# Designing a minibinder for a DUF2493 domain-containing protein

The target was a DUF2493 domain-containing protein.

Target sequence: MKVAVIGSRHAGEETYNLILRQLPKGCSQIITGGACGVDALAKRAAAELGVKHTCIRPRYQRYGRSAPLVRNIDIVENADCVLAFWDGQSKGTRHALGCCIKLGKPFKIFLITRHPIRMPNFLQN

Starting binder: MEKELRVYLILLEIIREAFPEHANSEEFKKVLKAFKNAKDEKELKKAKKLFKKLYKKISGKSYFEVEVPNQ

Predicted complex (target, then binder):
């Protein structure tokens, strides 16, 4: 089973331990976007567990400003399921979750923030 | 419970962006109202069931979970 791990650019050792606990037993491959934070912790988890790690990085030369968005689509399409370790604020993670929803990809969100999550903008009306 | 409720509100925002044809439906409005008015875990659980019905209708069938790791 190919598992994509996405999440916030700021994450500590508690999140690392959570990643280790939440990876499914049948995980054969971990896919990340190569960023700091959750991505880096997931790469470390793959090394610790001896699981294949695949990094899909943005291709700025080809896609310019859209490169991170295209990369998120690629990550989600290549995965069998997606684990998001999210502070409730990261826009990159929010976009990746949108990819999951639009593509019908199984996903699971783990909130890793100690802070209140702000009310979404569309509810301000 | 407040963090989980706000995550579902964000997911509804994402659905509105991803499927604008469904964003004005009475079912979407019902789910949104259920989360906005939920005051306890029981009402949150009911709202989550309504969300799952909406999501299944929009996505055809998809698994998801939201977990708030305690403390």
């Amino acid at each position: 089973m190919k598992v994509a791990v996405i999440g916030s650019r700021h994450a500590g050792e508690e999140t690392y331990n959570l990643i280790l606990r939440q990876l499914p037993k049948g995980c054969s491959q971990i896919i990340t976007g190569g960023a700091c934070g959750v991505d880096a912790l997931a790469k470390r988890a793959a090394a610790e567990l001896g699981v294949k790690h695949t990094c899909i990085r943005p291709r700025y030369q080809r896609y310019g400003r859209s490169a991170p968005l295209v990369r998120n689509i690629d990550i989600v399409e290549n995965a069998d399921c997606v684990l998001a370790f999210w502070d409730g604020q990261s826009k990159g993670t929010r976009h990746a979750l949108g990819c999951c929803i639009k593509l019908g990809k199984p996903f699971k969100i783990f909130l890793i923030t100690r802070h209140p999550i702000r009310m979404p903008n569309f509810l301000q009306n | 419970m407040e963090k989980e409720l706000r995550v579902y509100l964000i997911l509804l925002e994402i659905i509105r962006e991803a499927f604008p044809e469904h964003a004005n439906s009475e079912e979407f409005k019902k789910v949104l109202k259920a989360f906005k008015n939920a005051k306890d875990e029981k009402e949150l659980k009911k709202a989550k069931k309504l969300f799952k019905k909406l999501y299944k209708k929009i996505s055809g069938k998809s698994y998801f979970e939201v977990e708030v790791p305690n403390q």

All structures and effects were computed, not measured, with each effect reflecting how a model rated the predicted interface.

## The first helix and the binder's strand

The first candidate, Leu11Asn with Glu65Lys, had far lower predicted affinity than the starting binder, which remained the template (the best design so far). Binder Leu11 had rested against target Ile109, while binder Glu65 had formed backbone hydrogen bonds with target Phe107 and Ile109 and a salt bridge with target Lys108. Both replacements made only glancing contacts, and the pose shifted. A polar group at a hydrophobic site and a positive charge beside lysine were both plausible causes.

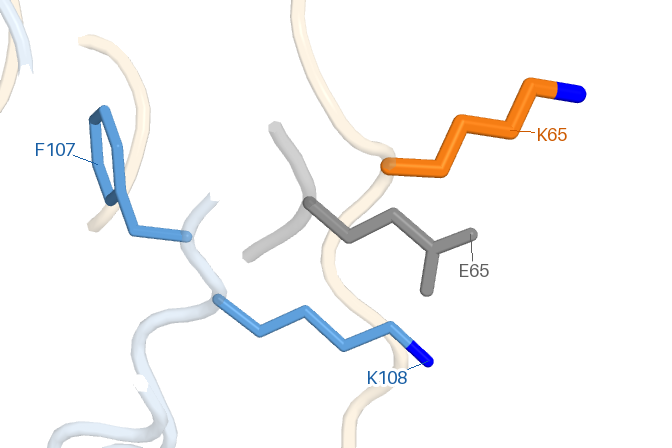
Glu65Lys is shown near target Phe107 and Lys108, with the old side chain gray, the new one orange and target residues blue. Dashes in these pictures mark polar contacts in a single prediction; the text counts only contacts that most of the models share.

Glu17Gln with Tyr63Ala underperformed in silico and was dropped. The neutral glutamine lost a salt bridge to target Arg94. The alanine still met target Pro106 but lacked the backbone hydrogen bond to target Phe107. Either loss could have mattered.

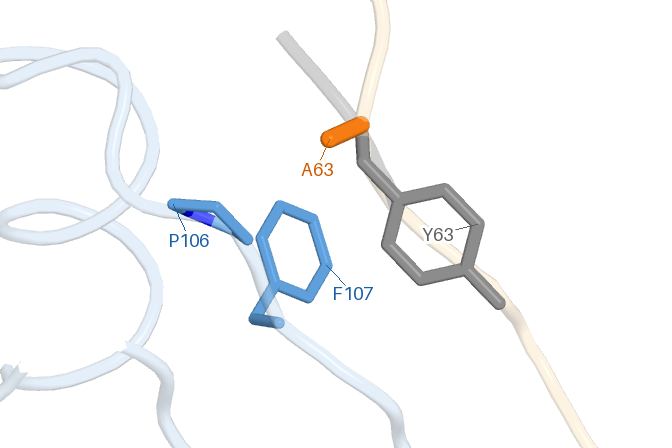
Tyr63Ala is shown beside target Pro106 and Phe107.

## Around the target's C-terminal segment

Arg16Lys with Leu32Phe left predicted affinity about the same, and like all later ties it was not adopted. The lysine only grazed target Phe122, where arginine had made fuller contact. The phenylalanine preserved contact with target Phe122 and Leu123, suggesting room for a larger hydrophobic group.

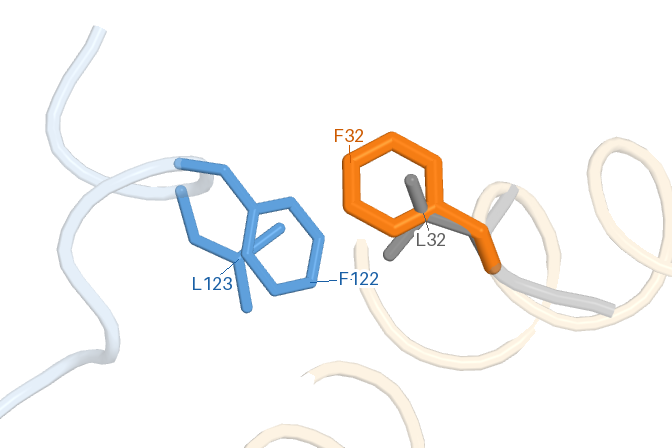
Leu32Phe is shown with target Phe122 and Leu123.

Leu9Phe with Tyr63Lys matched the template in silico. The ring took over leucine's contacts with target Met119, Pro120 and Leu123. Binder Lys63 stayed against target Pro106 without the backbone bond to target Phe107, so that bond appeared dispensable here.

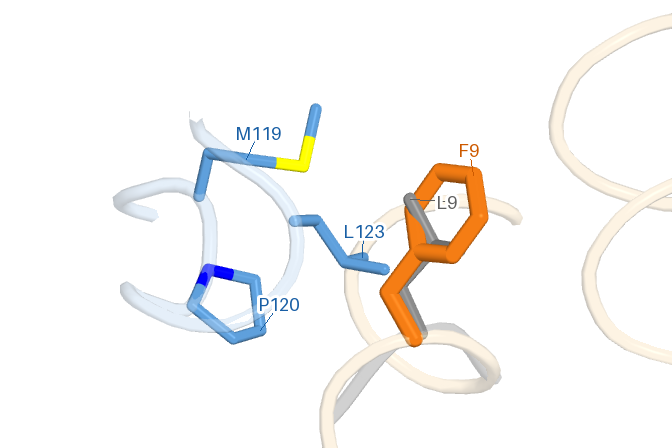
Leu9Phe is shown among target Met119, Pro120 and Leu123.

Predicted affinity also held steady with Lys3Gln and Glu13Arg. Binder position 3 exchanged a hydrogen bond to the backbone of target Thr113 for bonds to the backbones of target His115 and Ile117. At binder position 13, a salt bridge with target Arg94 became a close pairing of positive charges. The new bonds may have offset that repulsion, but neither substitution was tested alone.

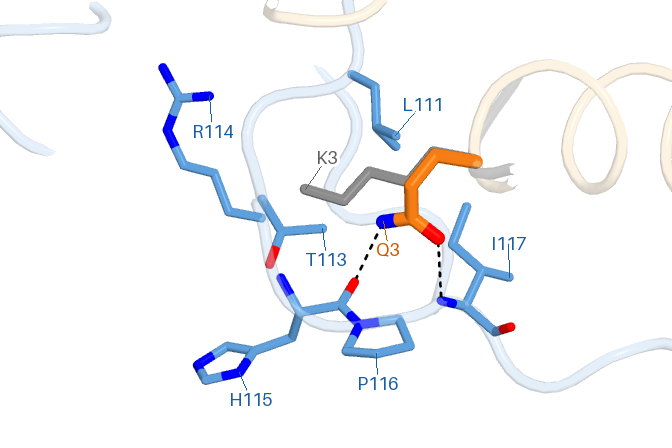
Lys3Gln is shown with target Leu111 and the stretch from Thr113 to Ile117.

## The strand pairing and its neighbours

Glu65Leu alone made little difference to predicted affinity. Leucine lost the salt bridge to target Lys108 but still lay against that residue and kept the backbone bonds to target Phe107 and Ile109. This suggested that the strands could pair without a negative charge here.

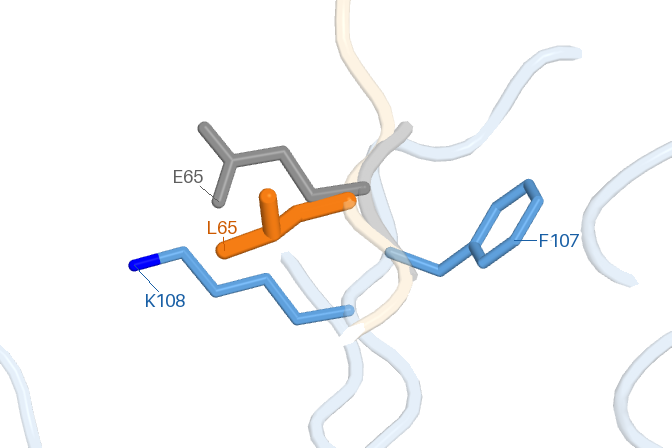
Glu65Leu is shown beside target Phe107 and Lys108.

Leu9Tyr with Glu67Tyr was expected neither to help nor to hurt. Binder Tyr9 kept leucine's partners, and binder Tyr67 retained contact with target Phe110 and backbone bonds to target Ile109 and Leu111. The salt bridges from binder positions 65 and 67 to target Lys108 both disappeared, again implying that the pairing did not depend on them.

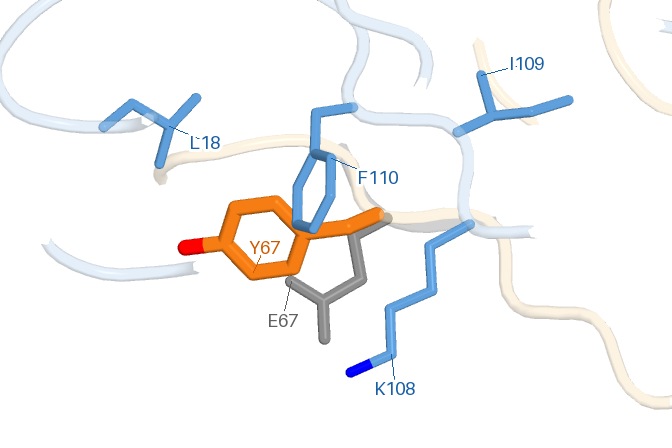
Glu67Tyr is shown with target Leu18, Lys108, Ile109 and Phe110.

With Phe19Ile, predicted affinity was essentially unchanged. The smaller side chain in this binder loop still reached target Ile101 but no longer target Lys102. Modest hydrophobic contact seemed sufficient, although new contacts from the first helix may have compensated.

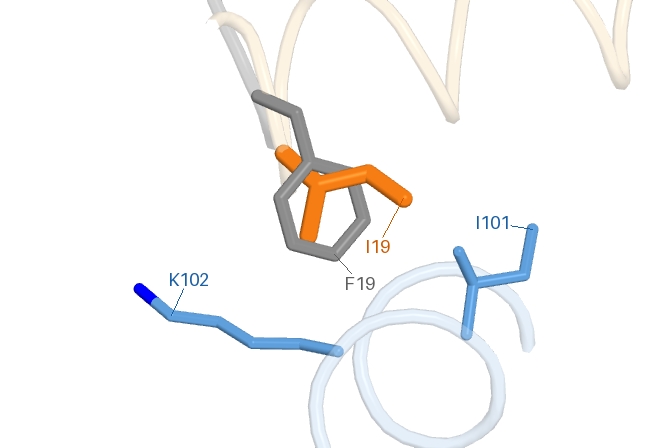
Phe19Ile is shown near target Ile101 and Lys102.

Val68Ala also performed like the template in silico. Shortening this strand side chain removed most of its contact with target Leu111, while binder Lys3 gained contacts with target Arg114 and Ile117. Either the valine contributed little or those gains balanced its loss.

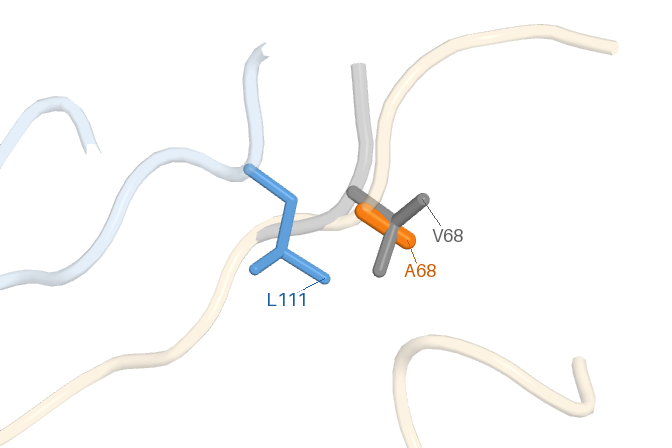
Val68Ala is shown beside target Leu111.

Ile15Leu with Phe64Val had no clear effect on predicted affinity. Binder position 15 only brushed target Ile101 before and after. On the strand, valine maintained contact with target Phe107, so an aromatic partner did not seem necessary.

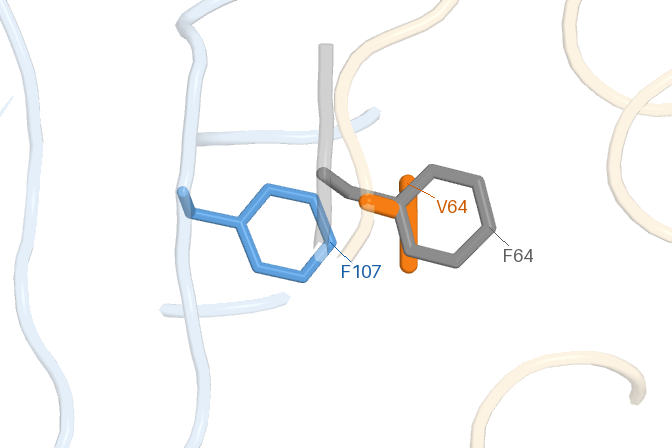
Phe64Val is shown beside target Phe107.

## The rim of the interface

Predicted affinity decreased with Leu12Glu and Ser62Thr, and the template stayed. Binder Leu12 had lightly touched target Phe122, and binder Ser62 had skimmed target Gly104 and Pro106. Neither replacement held a stable contact. Such faint contacts hardly explained the decrease, but binder Lys3 and Arg6 also lost hydrogen bonds to the target backbone, suggesting an indirect effect on how the first helix sat.

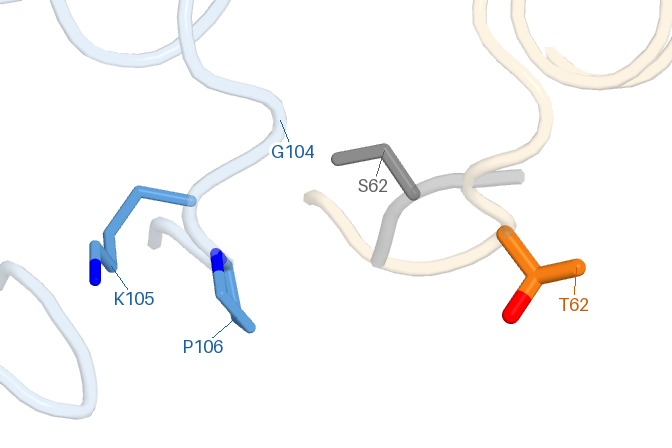
Ser62Thr is shown with target Gly104, Lys105 and Pro106.

Leu9Phe with Ser62Ala tied with the template in silico. Phenylalanine again covered target Met119, Pro120 and Leu123, while alanine settled against target Gly104. The serine hydroxyl therefore appeared unnecessary in this setting.

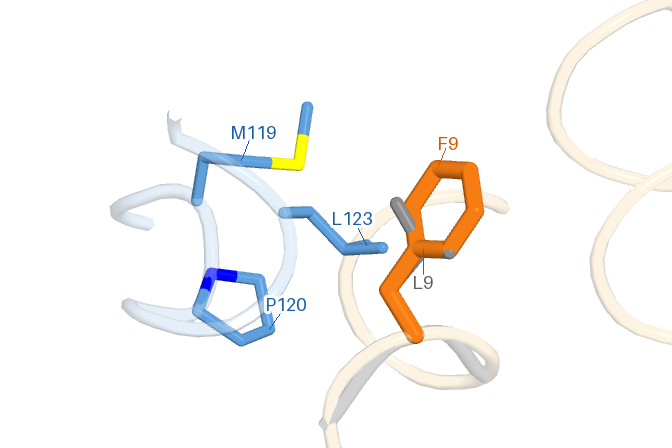
Leu9Phe is shown with target Met119, Pro120 and Leu123.

Arg16Leu with Phe19Trp left predicted affinity level. Leucine kept the contact with target Phe122, and tryptophan kept those with target Ile101 and Lys102. Both more hydrophobic or bulkier replacements reached no new partners, which may explain why they added nothing.

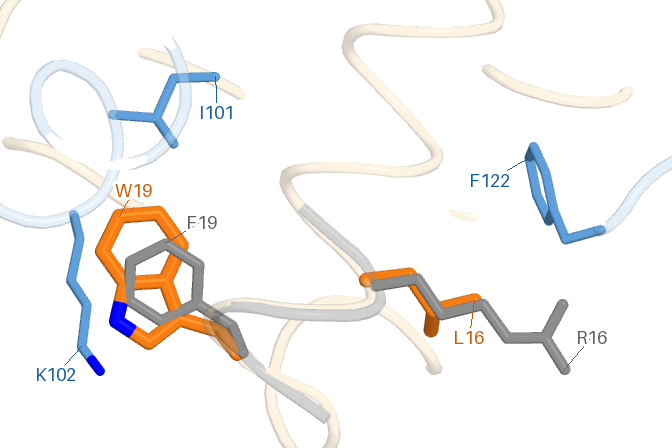
Phe19Trp and Arg16Leu are shown with target Ile101, Lys102 and Phe122.

## Along the target strand

Val66Gly with Glu67Asp was expected to hurt binding and was discarded. Glycine gave up valine's contact with target Ile109. Aspartate lost glutamate's side-chain contacts and its backbone bonds to target Ile109 and Leu111, making a backbone hydrogen bond to target Lys108 instead. Both new residues are poor strand formers, so the pair probably loosened the strand pairing.

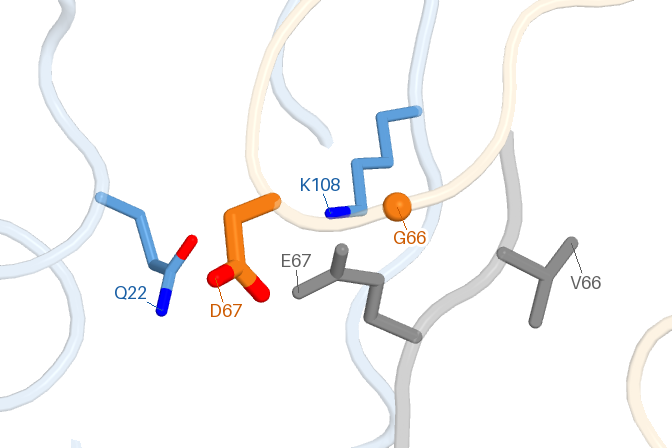
Glu67Asp and Val66Gly are shown near target Gln22 and Lys108, with the old binder overlaid on the new pose.

Pro69Val increased predicted affinity, and this candidate became the template. Proline had contacted target Leu18, Phe110 and Leu111, but its backbone nitrogen has no hydrogen to donate. Valine formed a backbone hydrogen bond with target Leu111 and nestled against target Leu18, Phe110 and Ile112. The gain likely came from extending the pairing with a hydrophobic, strand-favoring residue.

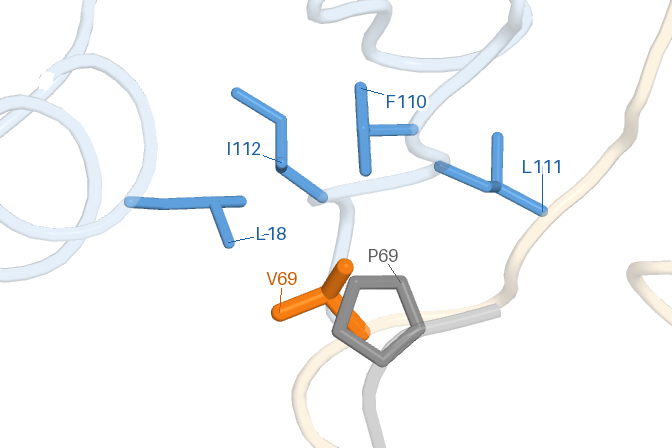
Pro69Val is shown with target Leu18, Phe110, Leu111 and Ile112.

Leu11Trp underperformed the new template by a wide margin in silico and was rejected. Leucine had fitted against target Ile109, whereas the tryptophan variant could not be placed reliably, so its contacts offered no explanation. Together with the earlier asparagine candidate, this suggested a site suited to a hydrophobic side chain of moderate size.

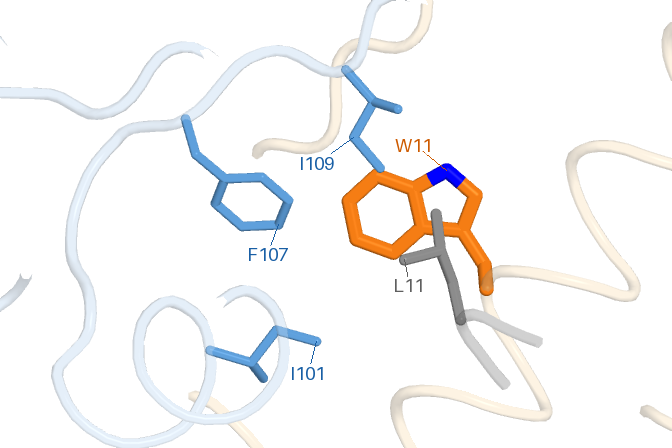
Leu11Trp is shown with target Ile101, Phe107 and Ile109.

## The loops flanking the target strand

Lys3Asn with Leu9Tyr gave about the same predicted affinity as the template. Like glutamine before it, asparagine bonded to the backbones of target His115 and Ile117 instead of target Thr113. Tyrosine kept contact with target Met119 and Pro120 and also reached target Leu123. The two arrangements appeared roughly equivalent.

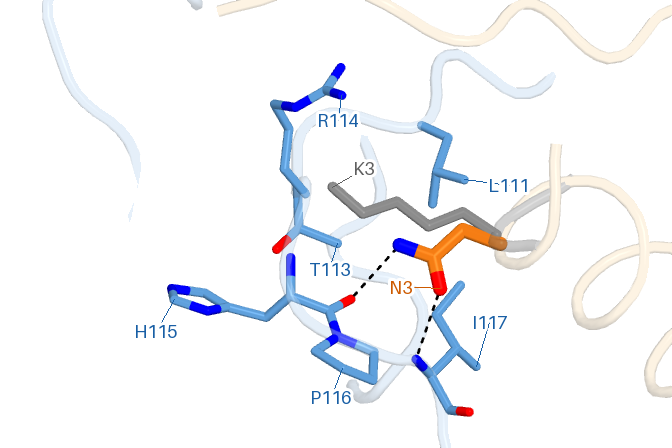
Lys3Asn is shown with target Leu111 and the stretch from Thr113 to Ile117.

Predicted affinity was higher with Lys3Arg and Glu65Asp, and both joined the template. Arginine kept the bond to the backbone of target Thr113 and traded contact with target Leu111 for target Arg114 and Ile117. Aspartate preserved glutamate's backbone pairing and its salt bridge to target Lys108. The visible change lay at binder position 3, but lysine had made similar contacts in tied candidates, and neither substitution could be credited alone.

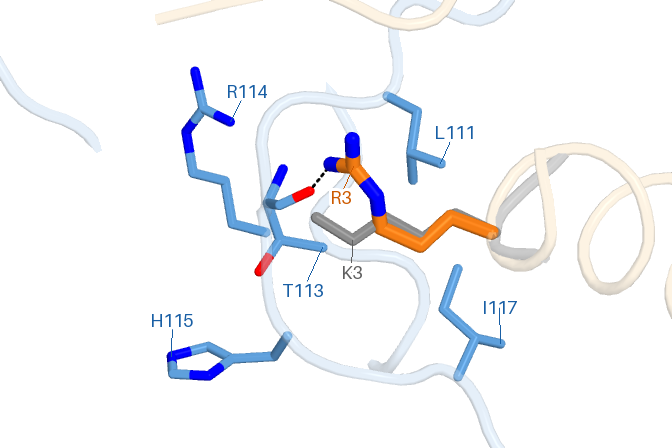
Lys3Arg is shown with target Leu111, Thr113, Arg114, His115 and Ile117.

Phe28Tyr with Tyr63Lys outperformed that template in silico, and both were kept. In the binder's third helix, Tyr28 just reached target Phe122, where phenylalanine had made no lasting contact. Binder Lys63 retained the backbone bond with target Phe107 but lost contact with target Pro106. These small changes did not explain the gain, and Tyr63Lys had earlier been part of a tie.

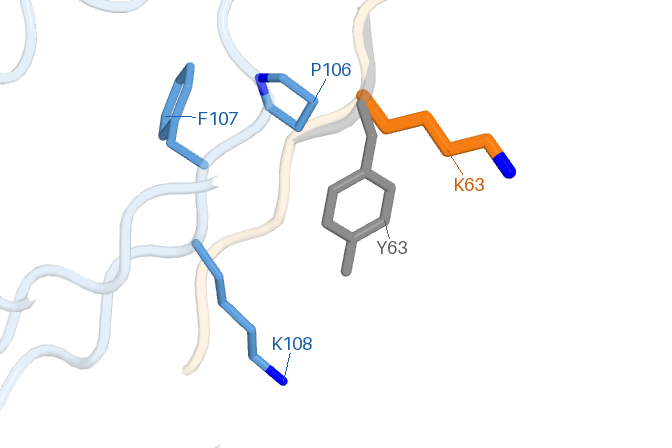
Tyr63Lys is shown with target Pro106, Phe107 and Lys108.

## The whole interface

The best design carried Lys3Arg, Phe28Tyr, Tyr63Lys, Glu65Asp and Pro69Val. Its predicted affinity was far higher than that of the starting binder, and its interface was modelled with confidence.

Final binder: MERELRVYLILLEIIREAFPEHANSEEYKKVLKAFKNAKDEKELKKAKKLFKKLYKKISGKSKFDVEVVNQ

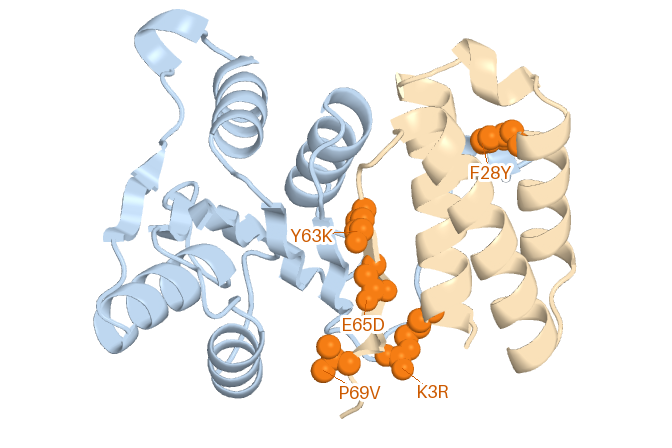
The final complex is shown with the target pale blue, the binder pale orange and side chains that differ from the start as orange spheres.

The predictions favored a binder whose positions 63 to 69 paired, backbone to backbone, with target Phe107 to Leu111. Valine at binder position 69 gave the only gain traced to a single substitution. Acidic residues at binder positions 65 and 67 complemented target Lys108, although those salt bridges seemed less important than the pairing.

On the binder's first helix, the predictions favored leucine at position 11 against target Ile109, and accepted leucine or an aromatic ring at position 9 against target Met119, Pro120 and Leu123. The best design held the target loop backbone with binder Arg3 and Arg6, and faced target Arg94 with binder Glu13 and Glu17. Binder Tyr28 and Lys63 were favored as a pair, while positions 16, 19, 32, 64 and 68 tolerated the replacements tried.

The predictions argued most strongly against great bulk at binder position 11, and against a polar residue there combined with a positive charge at 65. They also disfavored poor strand formers at 66 and 67 together, Glu17Gln with Tyr63Ala, and Leu12Glu with Ser62Thr.